# Side-chain swaps in a nanobody against a bacterial restriction endonuclease

The target was a bacterial restriction endonuclease, or one domain of it.

Target sequence: MEHKFQAYLHENYSYVEGSSAKGIDFPELLVDMKVTSIRQPQSSCPFKSARQKIFGLGYSLLVFVYDKTDDEKSHTGQLNIVHTIFVNSERTADFQTTSGIVKIIENEGNKDDLLAFFSERMLPVDEIEANRIADELLKEIPEIGYLTISNALQWRLQYRRVIEKADEVSGIIRVR

Starting nanobody, numbered sequentially along the chain: EVQLVESGGGLVQAGGSLRLSCVASGIIIRNSIIAWYRQPPGNERDWVATIIGSLIEYADSVKGRFTVSRDNAKNTLYLQMNSLEPEDTATYYCWDIRRNIWGQGTLVTVSS

In silico complex, binder last:
């Protein structure tokens, strides 16, 4: 898929003169690109991190959502980009995790309530790190994230919610 | 203070060409995500093109006719508009997406 998407970008998008086309990696922008199907918009999660579920990935996302169609004339599949969504870094946190934390804090919950919540969600965090995170959250409530970071057998970043909420939530912007 | 200033608009005959400029100050344009938008008279703003790092994406209605380029030394983004049609008549804006900062726009009028 990545090879086909890179070929698609080369065939269908222009690049700024003098810029490298090697990988579409925007380190100076702290932006990573993700390519996903409209039918099941997700990608592998590279880390099992409690901090990323709570605070976000540490970088922004540019999500290209395609719908694949077959071209009868050429006997090939065609990738059609149907959405391009920019997700600001603080919106890349997990929706259920951040919503639960915000609810606890807004209902005047304490550190023990947060620690119990982390345990209930089976966040991958030891006692020392859990206490540090809880202390940080009591000082500054997190933004609600809009990814779903599922952890059944393999952790996945799921993009359905950011596609639906583009232009409706601050930091989730429809480019296309 | 961050500022975007468009220029280069004017009156042009159908089939003609114009080059618009977006001069940035207070930011480094190479490190920004900038879009060109246009607003036809009496209508909502329409997306034209976006530059993200080295990647440029165009609206279907302008592909092959419009070209975005960037001069990092002048901190300027350009929109080269060729084969202009009356429906390209609009005020053209550049927009810094992350900072939500718009320029004041430059008017392009394409006569038939």
């Amino acid at each position: 898929m990545e090879h086909k998407f890179q070929a698609y970008l080369h065939e269908n998008y222009s690049y700024v003169e003098g810029s490298s086309a090697k990988g579409i990696d925007f380190p100076e922008l702290l932006v990573d690109m993700k390519v996903t199907s409209i039918r099941q918009p997700q990608s592998s999660c590279p880390f099992k991190s409690a901090r990323q579920k709570i605070f976000g990935l540490g970088y922004s996302l540019l999500v290209f959502v395609y719908d694949k169609t077959d071209d009868e004339k050429s006997h090939t599949g065609q990738l059609n980009i149907v959405h391009t969504i920019f997700v600001n870094s603080e919106r890349t946190a997990d929706f259920q995790t951040t919503s639960g934390i915000v609810k606890i804090i807004e209902n005047e919950g304490n550190k023990d309530d947060l620690l119990a919540f982390f345990s209930e969600r089976m966040l991958p965090v030891d006692e020392i790190e859990a206490n540090r995170i809880a202390d940080e959250l009591l000082k500054e409530i997190p933004e609600i994230g809009y990814l779903t970071i599922s952890n059944a057998l393999q952790w996945r970043l799921q993009y359905r919610r950011v596609i639906e909420k583009a232009d409706e939530v601050s930091g989730i912007i429809r480019v296309r | 203070e961050v500022q975007l200033v468009e220029s280069g608009g004017g009156l042009v005959q159908a089939g003609g060409s114009l080059r618009l400029s977006c001069v940035a100050s207070g930011i480094i344009i190479r490190n920004s995500i900038i879009a060109w938008y246009r607003q036809p008279p009496g209508n909502e703003r329409d997306w034209v093109a976006t530059i993200i790092g080295s990647l440029i994406e165009y609206a279907d209605s302008v592909k092959g006719r419009f070209t975005v380029s960037r001069d990092n030394a002048k901190n300027t983004l350009y929109l080269q508009m060729n084969s202009l049609e009356p429906e390209d008549t609009a005020t053209y804006y550049c927009w810094d997406i992350r900072r939500n900062i718009w320029g004041q726009g430059t008017l392009v009028t394409v006569s038939s």

All structures and binding changes here came from a model's predictions, not from measurements.

## Candidate 1: I51P and G53Q

Both swaps fell in the binder's CDR2. The starting design had no reliable placement on the target, so neither old residue had known contacts. The pair left the predicted hold looser than at the start. The variant could not be placed either, leaving no contacts to explain the decline.

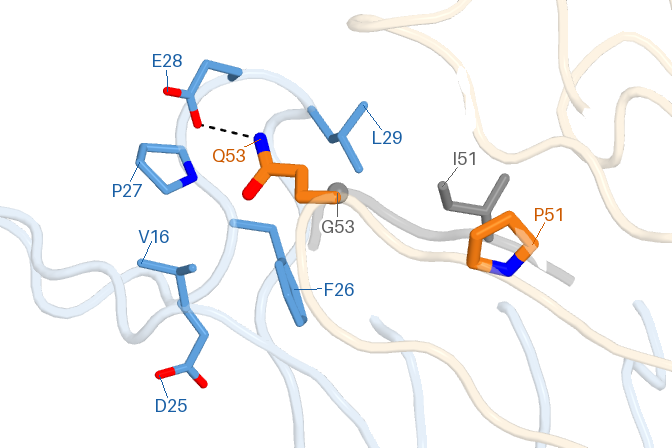
G53Q and I51P near target V16, F26 and L29, with old side chains gray, new ones orange and target residues blue. The close-ups each come from a single predicted structure, whose polar contacts are dashed; the text counts only contacts that most of the models share.

## Candidate 2: S32T and Y58K

The starting design's S32, in CDR1, and Y58, in CDR2, likewise had no assignable partners. Swapping them appeared beneficial to predicted binding, and this candidate became the current lead. A credible complex emerged, with T32 grazing target L29 and K58 grazing target S14 and R176. Such faint contacts did not explain the gain.

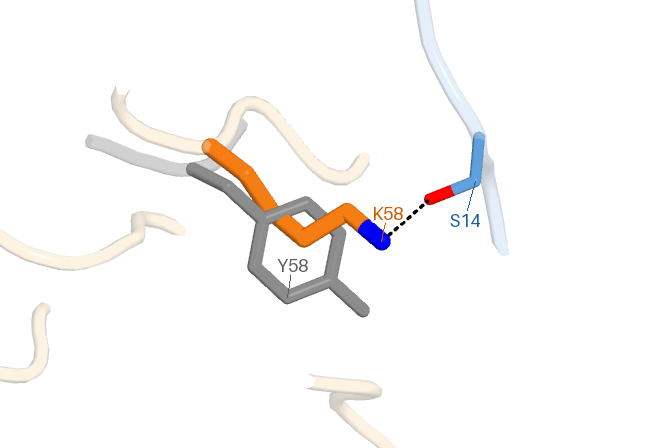
Y58K beside target S14.

## Candidate 3: I56M and I97W

The binder's I56 made a backbone hydrogen bond with target S14 and lay against Y15 and V16. In CDR3, I97 rested on a hydrophobic patch of target F86, I173 and V175. Built from the current lead, the variant was predicted to be a far weaker binder and had no dependable pose. Tryptophan may have been too large for the patch, though methionine could have contributed.

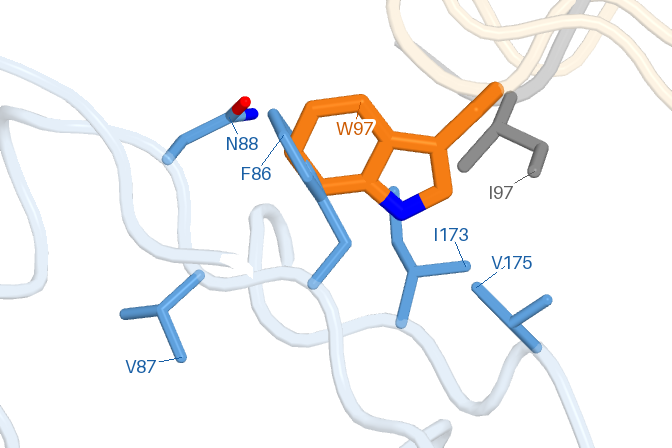
I97W laid onto the earlier design's pose, near target F86, I173 and V175.

## Candidate 4: I52L and S54F

In CDR2, I52 nestled among target F26, L29, V31 and L62, while S54 hydrogen-bonded to target V16, backbone to backbone. Per the model, these swaps probably impaired recognition severely. No trustworthy pose remained. Leucine branches farther from the backbone than isoleucine and may have fitted poorly, or phenylalanine may have crowded the backbone pairing.

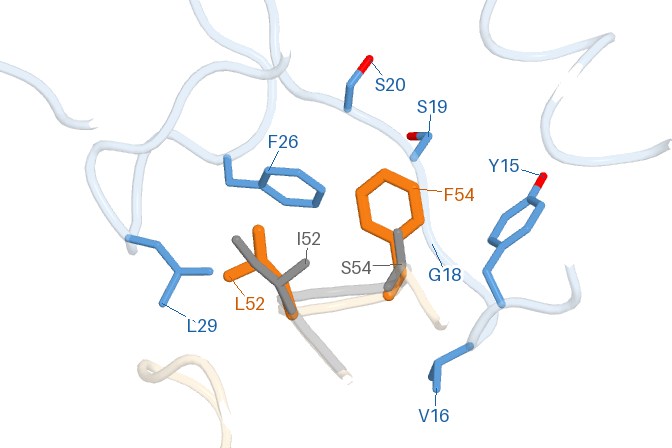
I52L and S54F laid onto the earlier design's pose, near target V16, S19, F26 and L29.

## Candidate 5: I51L and G53I

The binder's I51 brushed target V16, and G53 lay just within reach of target V16, F26 and L29. With the swaps introduced, predicted affinity fell, and the binder's placement became uncertain. Glycine takes little room and permits unusual backbone angles, either of which this loop may have needed.

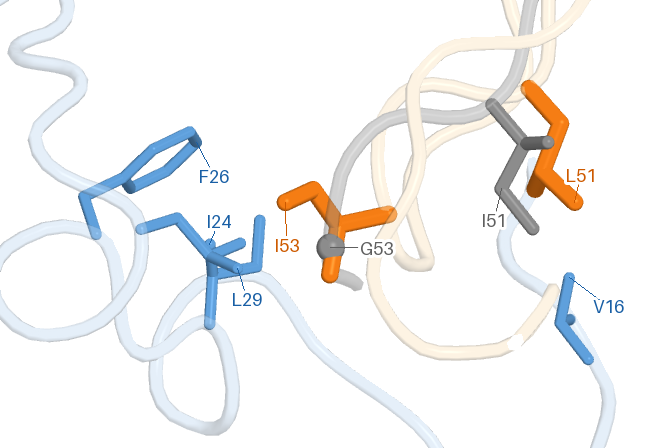
G53I and I51L near target V16, I24, F26 and L29.

## Candidate 6: T32S and I56V

The binder's T32 grazed target L29, and I56 paired with target S14 while covering Y15 and V16. The swaps left the predicted hold about as it was, and the current lead stayed. S32 still grazed L29, while V56 only skimmed target Y13 and S14. The pose survived a return to serine, suggesting that it did not depend on threonine at 32.

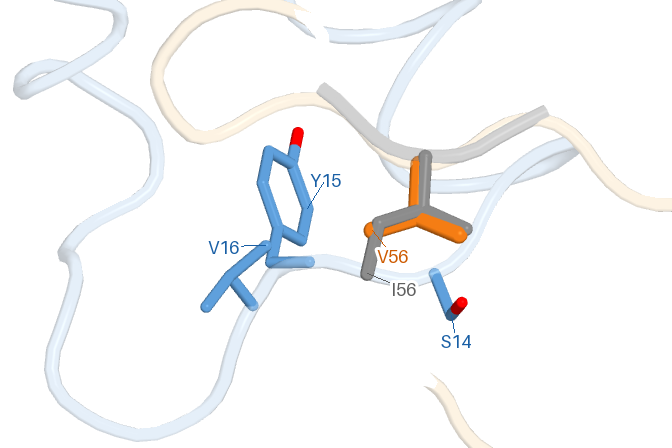
I56V beside target S14, Y15 and V16.

## Candidate 7: E57K and K58F

In CDR2, E57 lay against target Y13, hydrogen-bonded to Y13 and T84, and formed a salt bridge with R176. K58 only brushed target S14 and R176. The pair appeared highly beneficial to predicted binding and became the current lead.

K57 kept just the packing on Y13, and F58 grazed S14. Elsewhere, binder N31 met target E28, and binder S54 and T67 gained hydrogen bonds to the target's G23 backbone and E17, respectively. Binder W47 and T50 lost their packing on target V175. The gain may have come from this wider reseating, and neither swap could be credited alone.

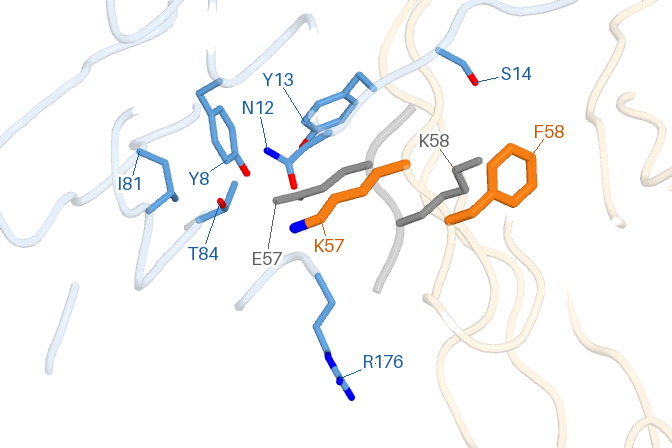
E57K and K58F near target Y13, S14, T84 and R176.

## Candidate 8: S54D and R98L

The binder's S54 bonded to the backbones of target V16 and G23. In CDR3, R98 hydrogen-bonded to target S60 and the L29 backbone and leaned on F86. The variant was modelled as neither stronger nor weaker than the current lead, and was set aside. D54 kept the V16 bond and met target S19, while L98 packed against target F26, L29 and F86. Hydrophobic contact may have compensated for the lost hydrogen bonds.

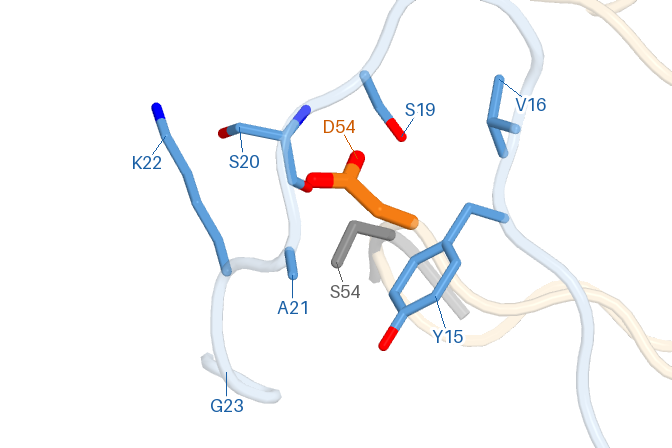
S54D near target V16, S19 and G23.

## Candidate 9: N31L and T50D

N31 of CDR1 rested on target E28, and T50 of CDR2 lightly touched target V175 and R176. Per the model, the swaps probably impaired recognition greatly. L31 still touched E28 and D50 formed a salt bridge with R176, but binder I97 lost target I173. Partly burying a carboxylate may have cost more than the bridge repaid, and leucine offered the acidic E28 no polar partner.

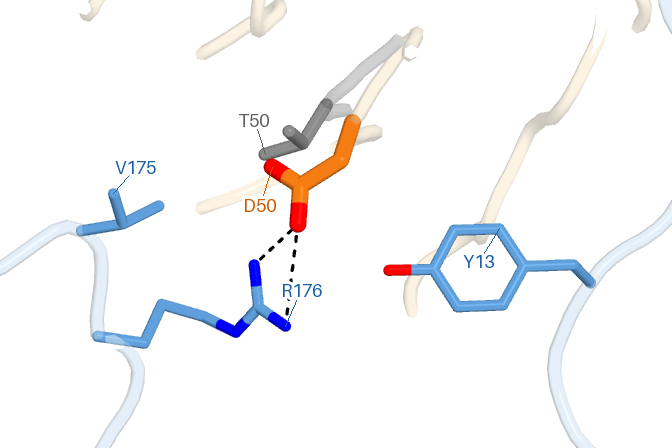
T50D near target Y13, V175 and R176.

## Candidate 10: I56T and I97F

The binder's I56 still paired with target S14 and covered Y15 and V16, while I97 sat on target F86, I173 and V175. With these swaps, predicted affinity fell. T56 kept the backbone bond but lost the packing, F97 touched the same patch, and binder T67 lost its bond to target E17. The aromatic ring may have altered how the binder sat, though the contacts did not settle the cause.

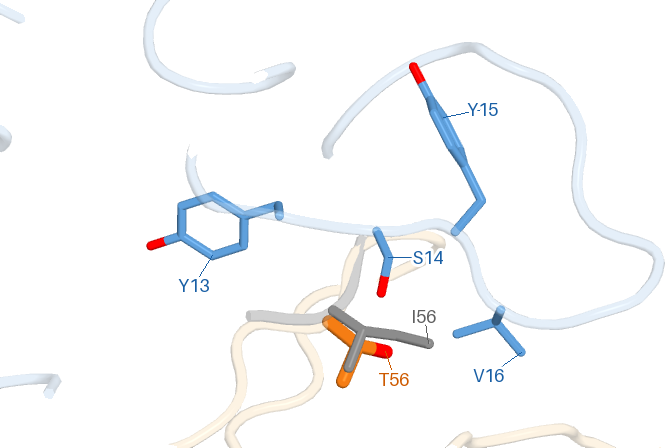
I56T beside target S14, Y15 and V16.

## Candidate 11: I56S and I97L

The same binder isoleucines were swapped, one lying along target S14 to V16 and the other on the F86 patch. The predicted hold remained as it was, so the current lead stayed. S56 kept the backbone pairing and added a hydrogen bond to the S14 backbone, and L97 retained all of isoleucine's partners. Packing at 56 thus seemed dispensable, which pointed tentatively to bulk at 97 as the trouble in candidates 3 and 10.

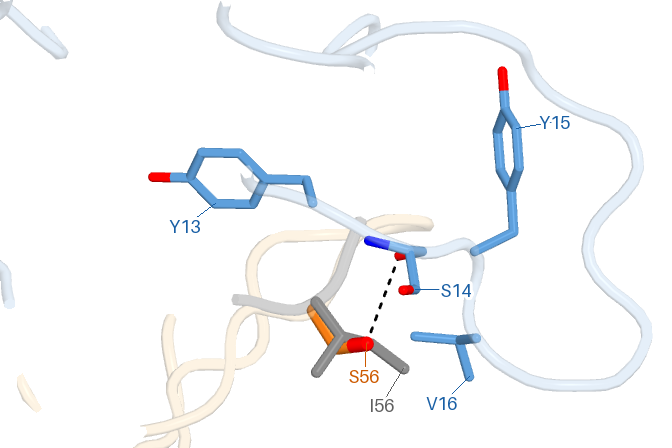
I56S beside target S14, Y15 and V16.

## Candidate 12: I51D and I52L

In the current lead, I51 skimmed target V16 and I52 rested on target L62. The swaps appeared highly detrimental to predicted binding, and no reliable pose survived. Aspartate may have disrupted the loop by placing a charge at a hydrophobic position. However, I52L had also accompanied the loss in candidate 4, so both swaps remained suspect.

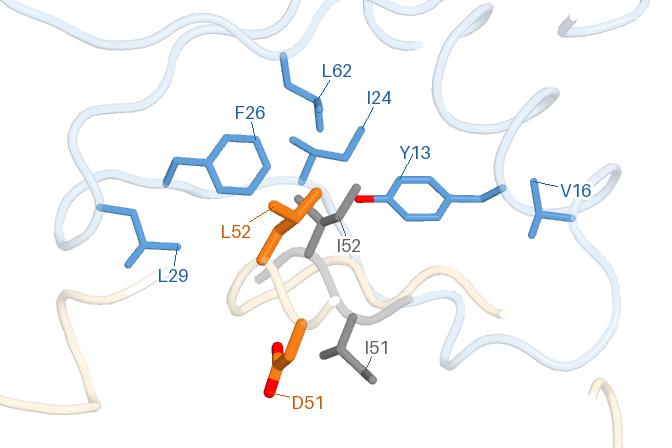
I52L and I51D near target V16, F26, L29 and L62.

## Candidate 13: T50E and R98Y

The binder's T50 grazed target V175 and R176, while R98 engaged target L29, S60 and F86. This variant was predicted to bind far more weakly than the current lead. E50 hydrogen-bonded to target Y13 and formed a salt bridge with R176, and Y98 packed against target L29, V31 and F86. Yet R98's hydrogen bonds disappeared, as did those from binder T67 and V68 to target E17. As in candidate 9, an acid at 50 gained a salt bridge in a poorer design, perhaps by disturbing the fit elsewhere.

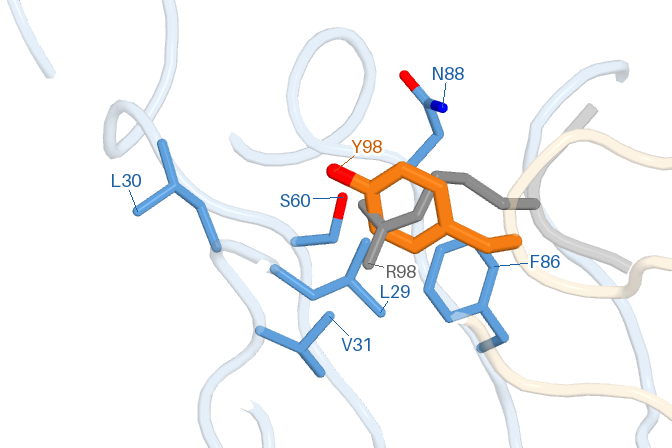
R98Y near target L29, V31, S60 and F86.

## Candidate 14: L55N and I56P

In CDR2, L55 was tucked against target Y13, Y15 and I24, and I56 paired with the target's S14 backbone. Per the model, the swaps probably did severe harm to recognition. The binder could no longer be placed with confidence. Proline lacks a backbone NH and may have broken the pairing, while asparagine was likely a poor match for the hydrophobic cluster.

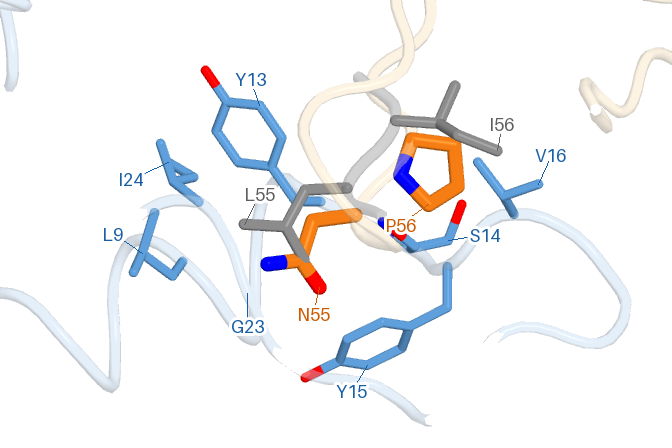
L55N and I56P laid onto the earlier design's pose, near target Y13, S14, Y15 and I24.

## Candidate 15: S54D and N100E

The binder's S54 bonded to the backbones of target V16 and G23, whereas N100 in CDR3 had no lasting target contact. With both swaps introduced, predicted affinity rose, and this candidate became the current lead.

D54 again kept the V16 bond and met target S19. E100 hydrogen-bonded to target S170 and the G171 backbone and packed against S170 and I173. Glutamate's longer reach plausibly extended the interface, although neither swap was tested alone.

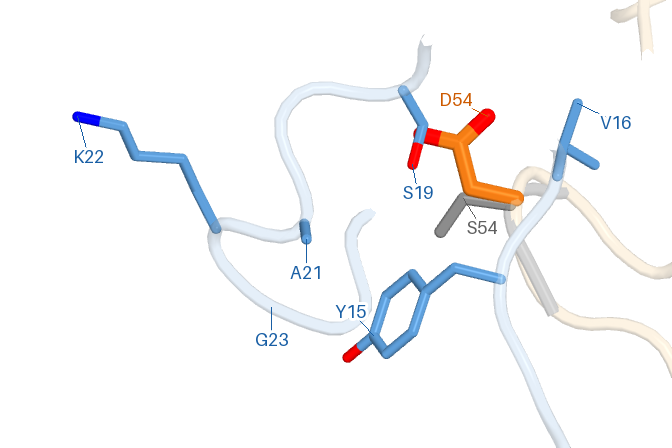
S54D near target V16, S19 and G23.

## Candidate 16: R30H and I52Y

R30 of CDR1 formed a salt bridge with target E28, and binder I52 touched target L62. The swaps left the predicted hold far looser, with no credible pose. Histidine, shorter and mostly uncharged, probably could not replace the salt bridge, and tyrosine may have overfilled the space at 52.

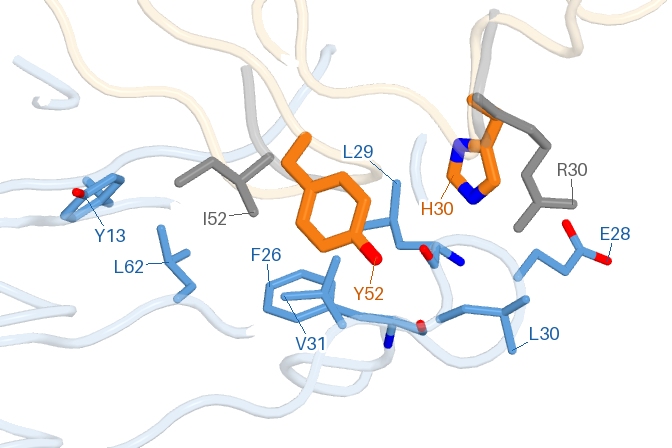
I52Y and R30H laid onto the earlier design's pose, near target F26, E28, L29 and L62.

## Candidate 17: L55D and F58G

The binder's L55 lay among target Y13, Y15, I24 and F26, while F58 only brushed target S14. The pair appeared highly detrimental to predicted binding. The pose shifted, D55 retained only F26, and G58 made no steady contact. Binder D54 also lost its backbone bond with target V16. A charge in the hydrophobic cluster likely dislodged the loop, and glycine may have made it floppier.

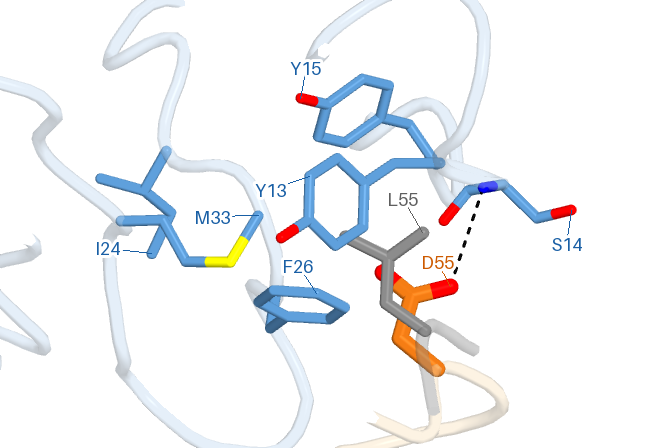
L55D near target Y13, Y15, I24 and F26.

## Candidate 18: G53S and E100R

The binder's G53 sat close to target V16, F26 and L29, and E100 engaged target S170, G171 and I173. The variant was predicted to be far weaker than the current lead and had no dependable pose. Earlier leads had docked without contacts from position 100, so losing them seemed an incomplete explanation. Arginine's size and charge may have interfered, or even serine may have been too large at 53.

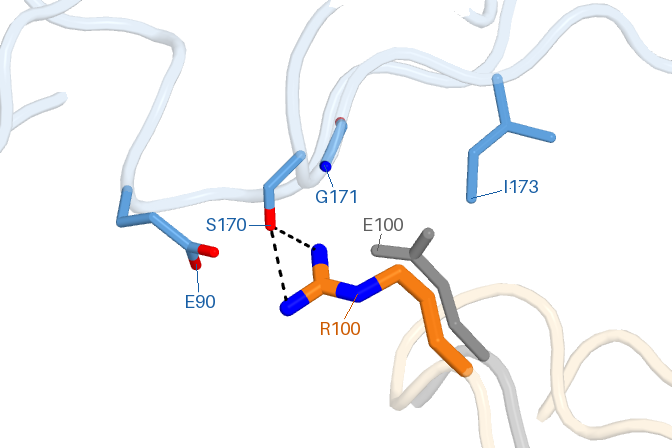
E100R near target E90, S170, G171 and I173.

## The best design and what the target wants

Candidate 15 was the best overall, with a confidently modelled interface and far better predicted binding than the start. It differed from the start by S32T, S54D, E57K, Y58F and N100E.

Final sequence: EVQLVESGGGLVQAGGSLRLSCVASGIIIRNTIIAWYRQPPGNERDWVATIIGDLIKFADSVKGRFTVSRDNAKNTLYLQMNSLEPEDTATYYCWDIRREIWGQGTLVTVSS

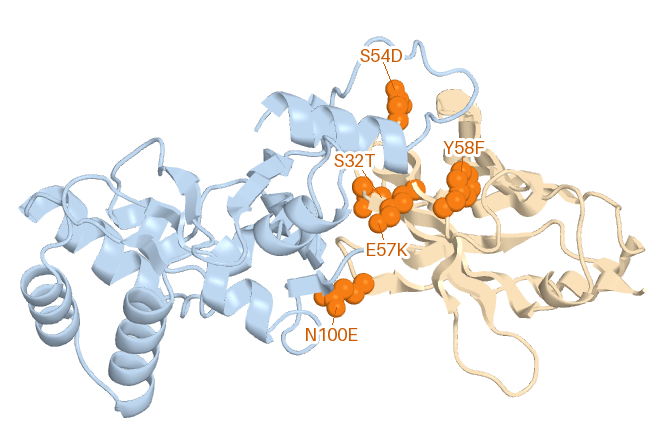
The whole final complex, with the target pale blue, the binder pale orange and side chains that differ from the start as orange spheres.

The predictions favored backbone pairing along one edge of the target, with binder 56, 54 and 68 bonded to target S14, V16 and E17, respectively. Serine or aspartate served at 54, and isoleucine, valine or serine at 56. Beside that edge, they favored hydrophobic L55 against target Y13, Y15, I24 and F26, with I52 on target L62 and glycine at 53. K57 and F58 were favored as a pair.

In CDR3, the model preferred isoleucine or leucine at 97 for the target's F86, I173 and V175 patch, with binder W95 also on I173. It favored glutamate at 100, reaching target S170 and G171. R98 supplied hydrogen bonds to the target, although a variant with leucine there fared as well. In CDR1, R30 supplied a positive charge for target E28.

The predictions disfavored designs with acids at 50, polar residues at 55, proline at 56, aromatics at 97, or any tested replacement at 51 to 53. Because every swap came with a partner, these single-position preferences remained inferences. Overall, the model favored close fit and intact backbone pairing over added bulk or extra salt bridges.